Interviewer: The target is bacterial ribose 5-phosphate isomerase B.

Target sequence: MKIAIAADHAAFDMKNELVAFLRESGNQVDDLGPFSADRVDYPDFAARACARVADKSVHRVVLVCGSGIGMAMSANKISGCRAVVAHNSWEAEMARRHNDANVICFGSRSMGIDVVKQSLAVFIATEFDGGRHTGRVAKMSKLDGSAISDVPGE

Starting minibinder: MTKEEAKKELVKKGNGVTPEQADTFVKKLDELKKSGKLEEEKAKVYKEVGANSQAAQLAGIDIEEKVFKQ

Folding the sequences together gives this model.
Amino acid sequence: MKIAIAADHAAFDMKNELVAFLRESGNQVDDLGPFSADRVDYPDFAARACARVADKSVHRVVLVCGSGIGMAMSANKISGCRAVVAHNSWEAEMARRHNDANVICFGSRSMGIDVVKQSLAVFIATEFDGGRHTGRVAKMSKLDGSAISDVPGE
Amino acid sequence: MTKEEAKKELVKKGNGVTPEQADTFVKKLDELKKSGKLEEEKAKVYKEVGANSQAAQLAGIDIEEKVFKQ
Repeated sequence: MKIAIAADHAAFDMKNELVAFLRESGNQVDDLGPFSADRVDYPDFAARACARVADKSVHRVVLVCGSGIGMAMSANKISGCRAVVAHNSWEAEMARRHNDANVICFGSRSMGIDVVKQSLAVFIATEFDGGRHTGRVAKMSKLDGSAISDVPGE
Repeated sequence: MTKEEAKKELVKKGNGVTPEQADTFVKKLDELKKSGKLEEEKAKVYKEVGANSQAAQLAGIDIEEKVFKQ
């Protein structure tokens, strides 16, 4: 699977561990930085990574900061992005199945690496259920002007 | 985008990036792409050429997309 990943400085080390984890699992990973632990503004990195899933050049985006919250807020302002902060594999699974989430966010200060890896693996492997969820995702997408679910007039 | 345009953009948008640093950055990324190692080793290029400011890193990421991404 094609994946873009970005972080802020607080999550620099976790980003690098997740890049290695995803590549060992056979994914093509585009690491969009940062490439040092120096202070950065996470919204700028979120924007670069999220553009990749919004234009469909990658299948999923992974964003990491101290708590994951600012990354998710930033991602959800970008048309075509549906971001979740997932604290466990159940939340990662439901975000995929019910919400067609294409961005997953983690917190380097709030979440353990083993739980993050579990959740990430589930997020990558889980398909959207469709059915009754399609219309709801389309309504959610209209709030930002996105047509990702492509359900006209809903 | 051409490699020459990319070097100029990196100097323009990267805070404190010199023309020499931009030349080295583009050259090293090109070498990595030709050897099939761009994704695995590009982080070393950012570190080696001293393009560590946020502005330089973001400009470099934009150049990767526009010049080297397939």

All structures and effects on binding here are computed, not measured.

What does I61H+K69E in the binder do to the interaction?

Designer: It loosens the predicted interaction greatly, leaving no reliable pose. Binder I61, on helix 4, originally rests against target L32, F35, F45 and R48, while binder K69 forms a salt bridge with target D30. Polar histidine may suit that greasy patch poorly, and glutamate could repel D30.

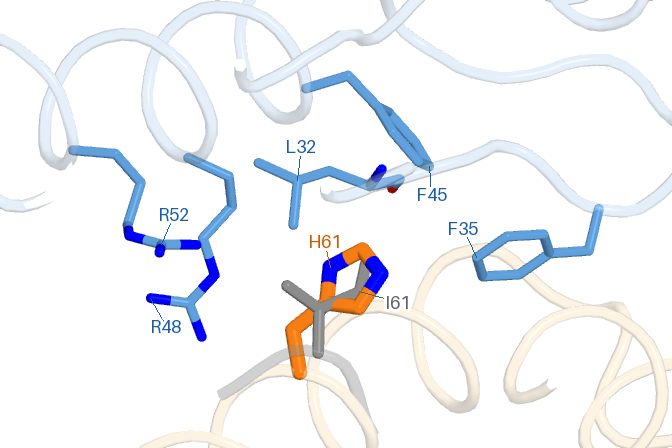
I61H near target L32, F35 and F45, with the old side chain gray, the new one orange and target residues blue. Throughout, dashed lines are the polar contacts of just the one model drawn; the text counts only contacts that most of the models share.

Interviewer: Does L58Q damage binding?

Designer: It does; predicted binding suffers. This helix 4 leucine lies against target D44, F45 and R48. Glutamine may sacrifice that packing, though its pose is too uncertain to tell.

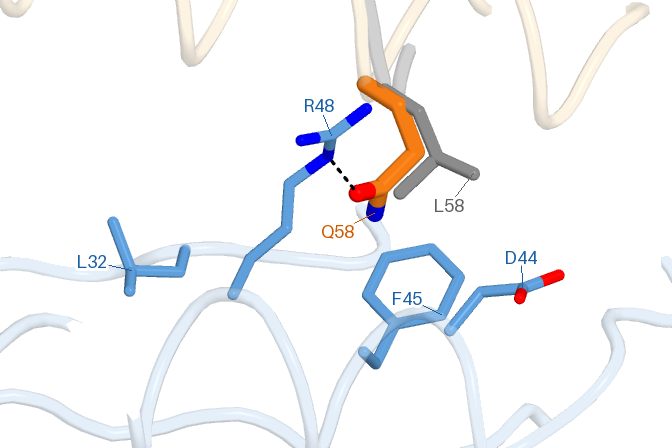
L58Q beside target D44, F45 and R48.

Interviewer: Does binding rise after K12R+I61V?

Designer: No, it is predicted to fall. Binder position 12, on helix 1, has no consistent target contact either way. The shorter valine keeps target L32 and R48 but loses F35 and F45, a plausible cost.

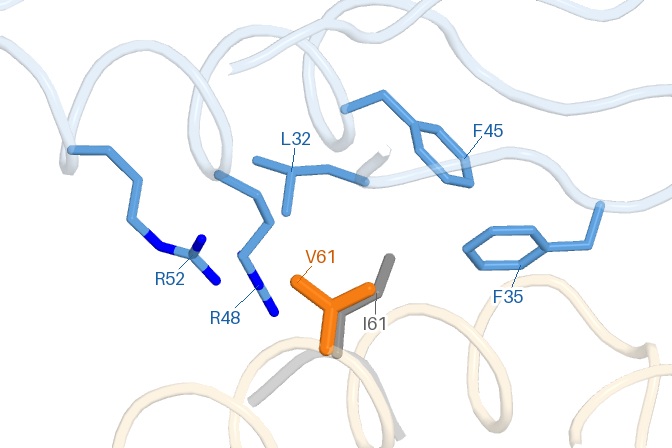
I61V among target L32, F35, F45 and R48.

Interviewer: Can the A43H variant out-bind the current lead, still the starting design?

Designer: No, it falls far short in the prediction, with no dependable pose. Binder A43, on helix 3, sits against target F35, where a histidine ring probably lacks room.

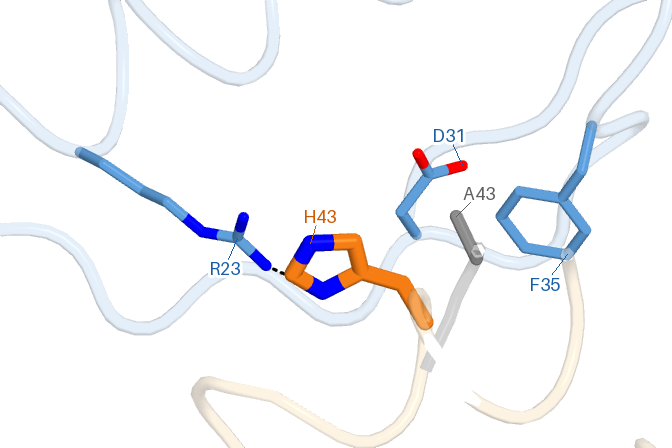
A43H near target D31 and F35.

Interviewer: Does A51L+I61L disrupt association?

Designer: No, modelled association improves, making this the current lead. Binder loop position 51 has no lasting target contact before or after. Binder L61 keeps target L32, F35 and R48 but loses F45. Leucine's different branching may fit better, but the contacts don't explain the gain, and neither edit is tested alone.

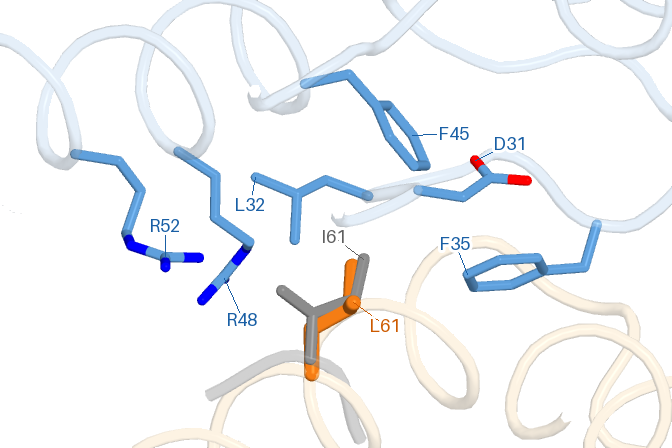
I61L among target L32, F35, F45 and R48.

Interviewer: What does Q57K+L61A do to the interaction?

Designer: It loosens it sharply in the model, and the pose becomes uncertain. In the lead, binder Q57 on helix 4 touches target P34 and F35 and hydrogen-bonds to the F35 backbone. Lysine may not reproduce that bond, while alanine removes most of the hydrophobic side chain at 61.

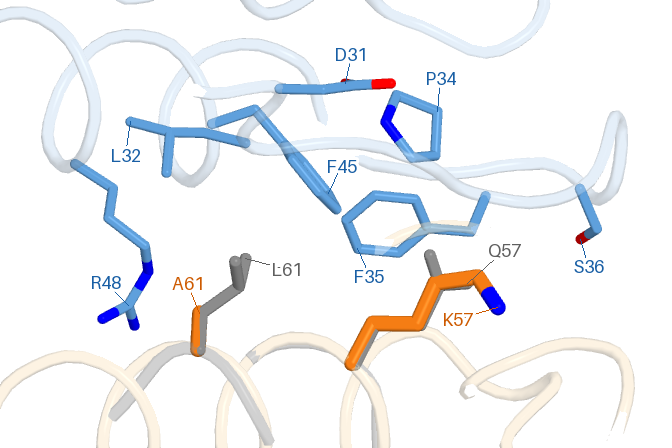
Q57K+L61A, laid onto the earlier design's pose, near target L32, P34 and F35.

Interviewer: Does L58Y+K69W damage binding?

Designer: It does; computed binding suffers. Binder Y58 hydrogen-bonds with target D44 and R48 but loses leucine's contact with F45. Tryptophan, in the binder's terminal loop, gives up the salt bridge to target D30. Those losses may outweigh the new bonds.

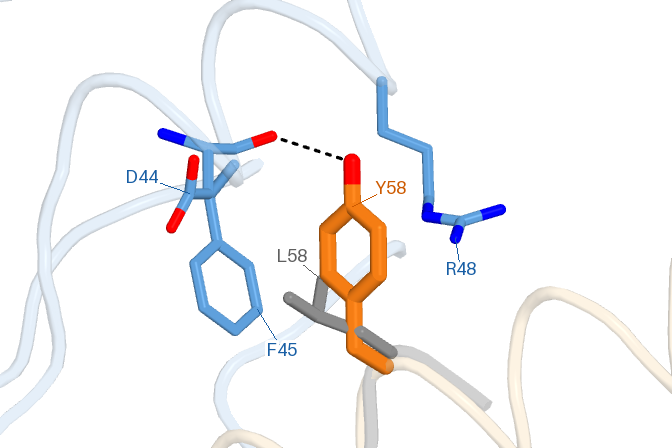
L58Y beside target D44, F45 and R48.

Interviewer: Does binding rise after K42E?

Designer: No, predicted binding falls steeply. Binder K42, on helix 3, forms a salt bridge with target D30 and a hydrogen bond to the D31 backbone. Glutamate loses both and only grazes D31. Its negative charge is probably unwelcome beside these aspartates.

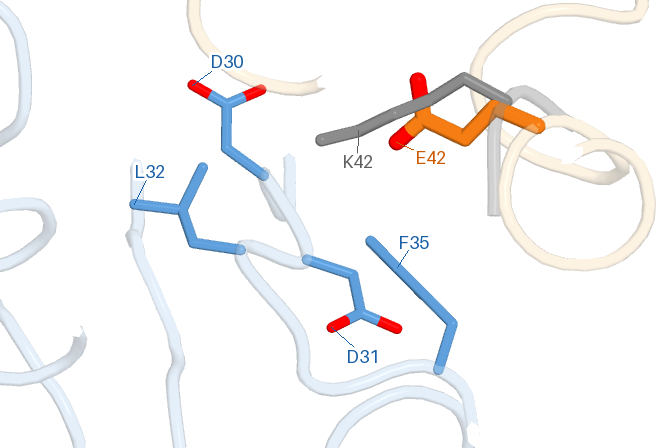
K42E near target D30 and D31.

Interviewer: Can E39Q+E65D out-bind the current lead?

Designer: No, the prediction is a tie, so neither edit is kept. On helix 3, binder Q39 retains its backbone hydrogen bond to target R23 but lets go of Q28 and V29. On helix 4, binder D65 trades an unfavorable closeness to target D55 for a salt bridge with R48. The changes may cancel, or each may matter little.

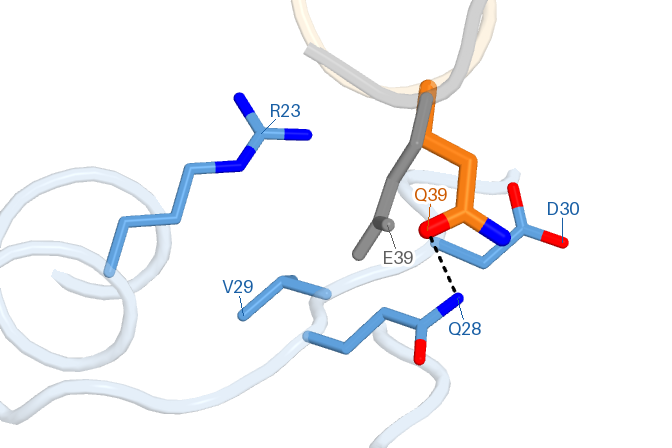
E39Q near target R23, Q28 and V29.

Interviewer: Does K42Y disrupt association?

Designer: Yes, modelled association weakens. Tyrosine hydrogen-bonds to target D30 and the D31 backbone and leans against D31 and F35. It cannot form the salt bridge, however, which suggests that positive charge matters more here than added packing.

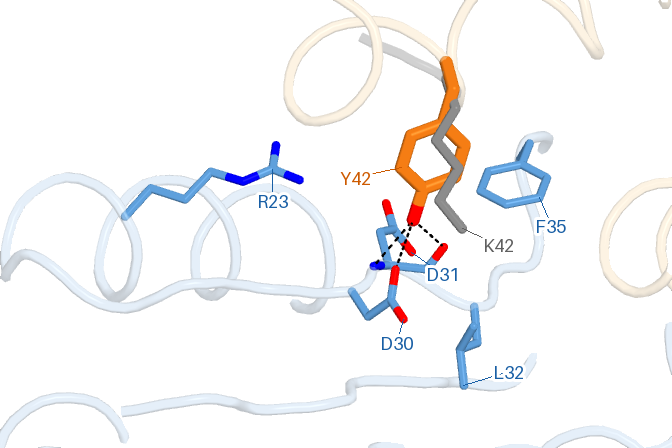
K42Y beside target D30, D31 and F35.

Interviewer: What does K42W do to the interaction?

Designer: It loosens the predicted interaction severely, with no trustworthy pose. Tryptophan also lacks the charge to pair with target D30, and its bulk may be harder to accommodate.

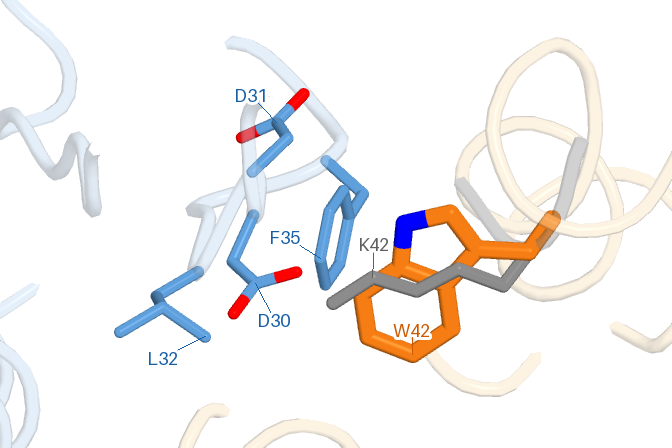
K42W near target D30, D31 and F35.

Interviewer: Does L58Q damage binding when made on the current lead?

Designer: It doesn't; predicted binding improves, and the edit is kept. Binder Q58 exchanges packing against target D44, F45 and R48 for side-chain and backbone hydrogen bonds to R48. Binder E65 also gains a salt bridge to that arginine. The same edit hurts the starting design, so its value appears to depend on A51L+I61L, perhaps because position 61 lies a helical turn away.

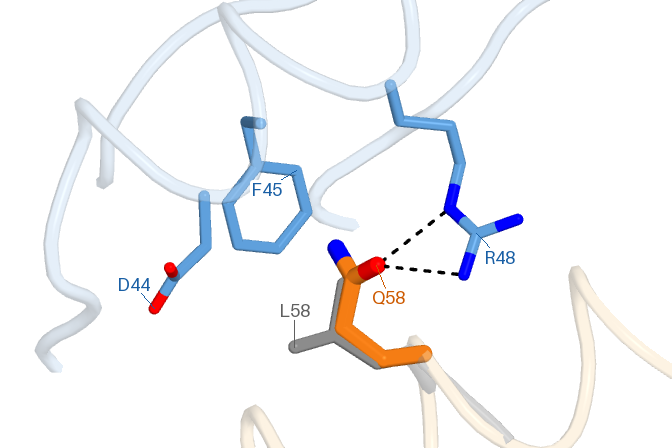
L58Q with target D44, F45 and R48.

Interviewer: Does binding rise after N52V+Q57F?

Designer: No, computed binding drops sharply, and no clear pose emerges. In the lead, binder loop residue N52 only brushes target S36 and D38. Both edits put hydrophobic groups near polar ones, and phenylalanine's side chain cannot replace glutamine's hydrogen bond to the target F35 backbone.

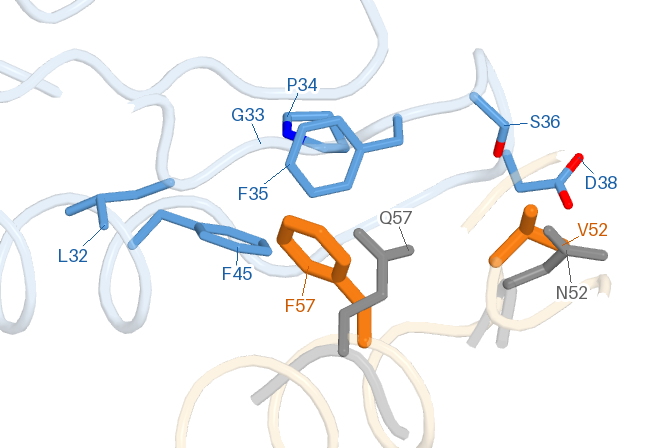
N52V+Q57F near target P34, F35, S36 and D38.

Interviewer: Can E39N+Q57N out-bind the current lead?

Designer: Yes, it is predicted to, and it becomes the lead. Binder N39 keeps the backbone bond to target R23 while releasing Q28 and V29. Binder N57 loses target P34 but still touches F35 and bonds to its backbone. Binder N52 now settles against target S36 with a backbone hydrogen bond. Shorter side chains may allow that approach, though neither edit can take sole credit.

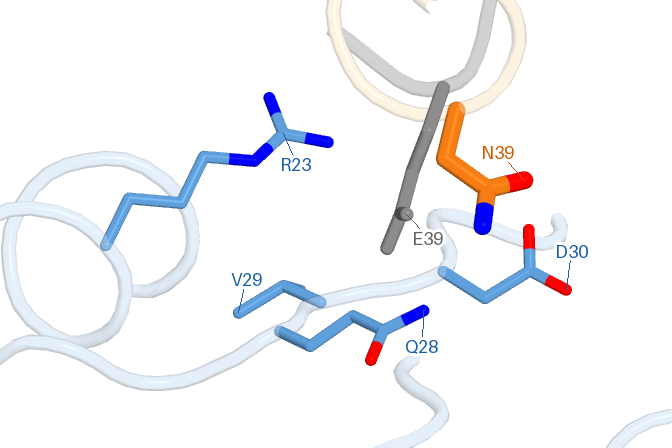
E39N near target R23, Q28 and V29.

Interviewer: Does N52E+L61V disrupt association?

Designer: Yes, modelled association is badly disrupted, leaving the pose unresolved. Glutamate may disturb the contact with target S36 and repel nearby D38. Valine may again be too short to reach target F35 as leucine does.

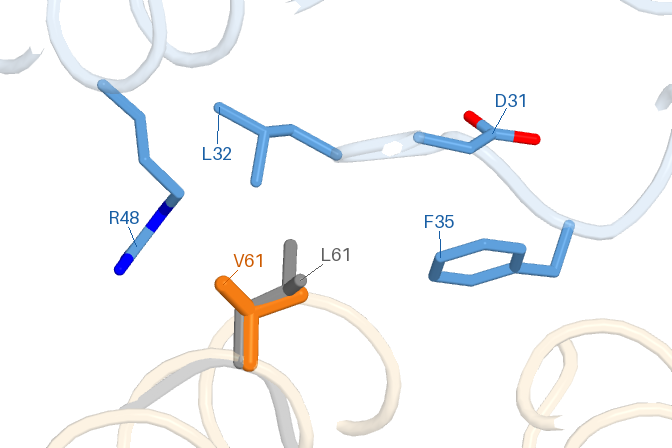
L61V among target L32, F35 and R48.

Interviewer: What does N39H+A43S do to the interaction?

Designer: It loosens the predicted interaction. Binder H39 keeps the backbone bond to target R23 and adds packing and a hydrogen bond with D30. Binder S43 touches target F35, as alanine does. These contacts don't explain the decline, though burying serine's hydroxyl against a ring could be costly.

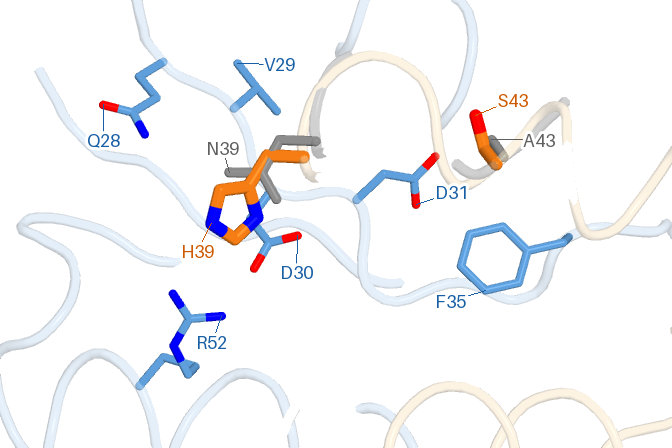
N39H+A43S near target D30 and F35.

Interviewer: Which design is best overall?

Designer: The one carrying E39N+A51L+Q57N+L58Q+I61L. It is predicted to bind far better than the start, with a confidently modelled interface.

Final sequence: MTKEEAKKELVKKGNGVTPEQADTFVKKLDELKKSGKLNEEKAKVYKEVGLNSQAANQAGLDIEEKVFKQ

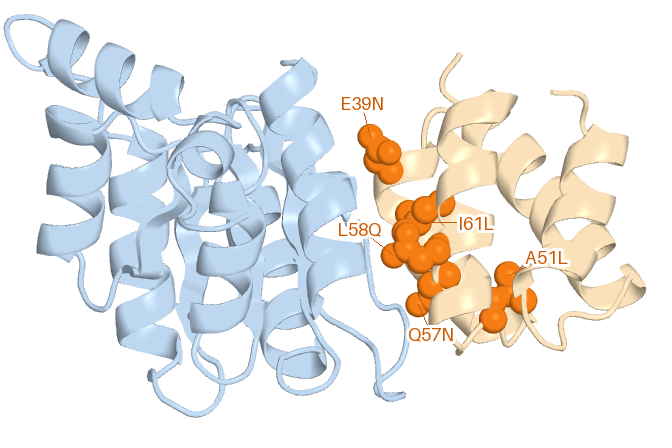
The final complex, with the target pale blue, the binder pale orange and side chains that differ from the start as orange spheres.

Interviewer: What does this target want from a binder?

Designer: The predictions favor helices 3 and 4 closing around target F35. The binder supplies a small A43, an aromatic Y46, a hydrophobic L61 and an amide at 57 that bonds to the target backbone.

Around that core, they favor complementary charges and hydrogen bonds. Binder K42 and K69 pair with target D30, while binder D62 and E65 pair with target R48. Binder Q58 also bonds to that arginine, but is favored only once A51L+I61L is present. Binder Q54 engages target V40, D41, D44 and F45, and the backbones of binder N39 and N52 hold target R23 and S36. Binder Y46, Q54 and D62 are never varied, so their roles rest on modelled contacts alone.

The predictions disfavor acidic or aromatic replacements for binder K42 and added bulk at 43. With less certainty, because the edits come in pairs, they also disfavor small or polar residues at 61, lysine or phenylalanine at 57, and losing the positive charge at 69.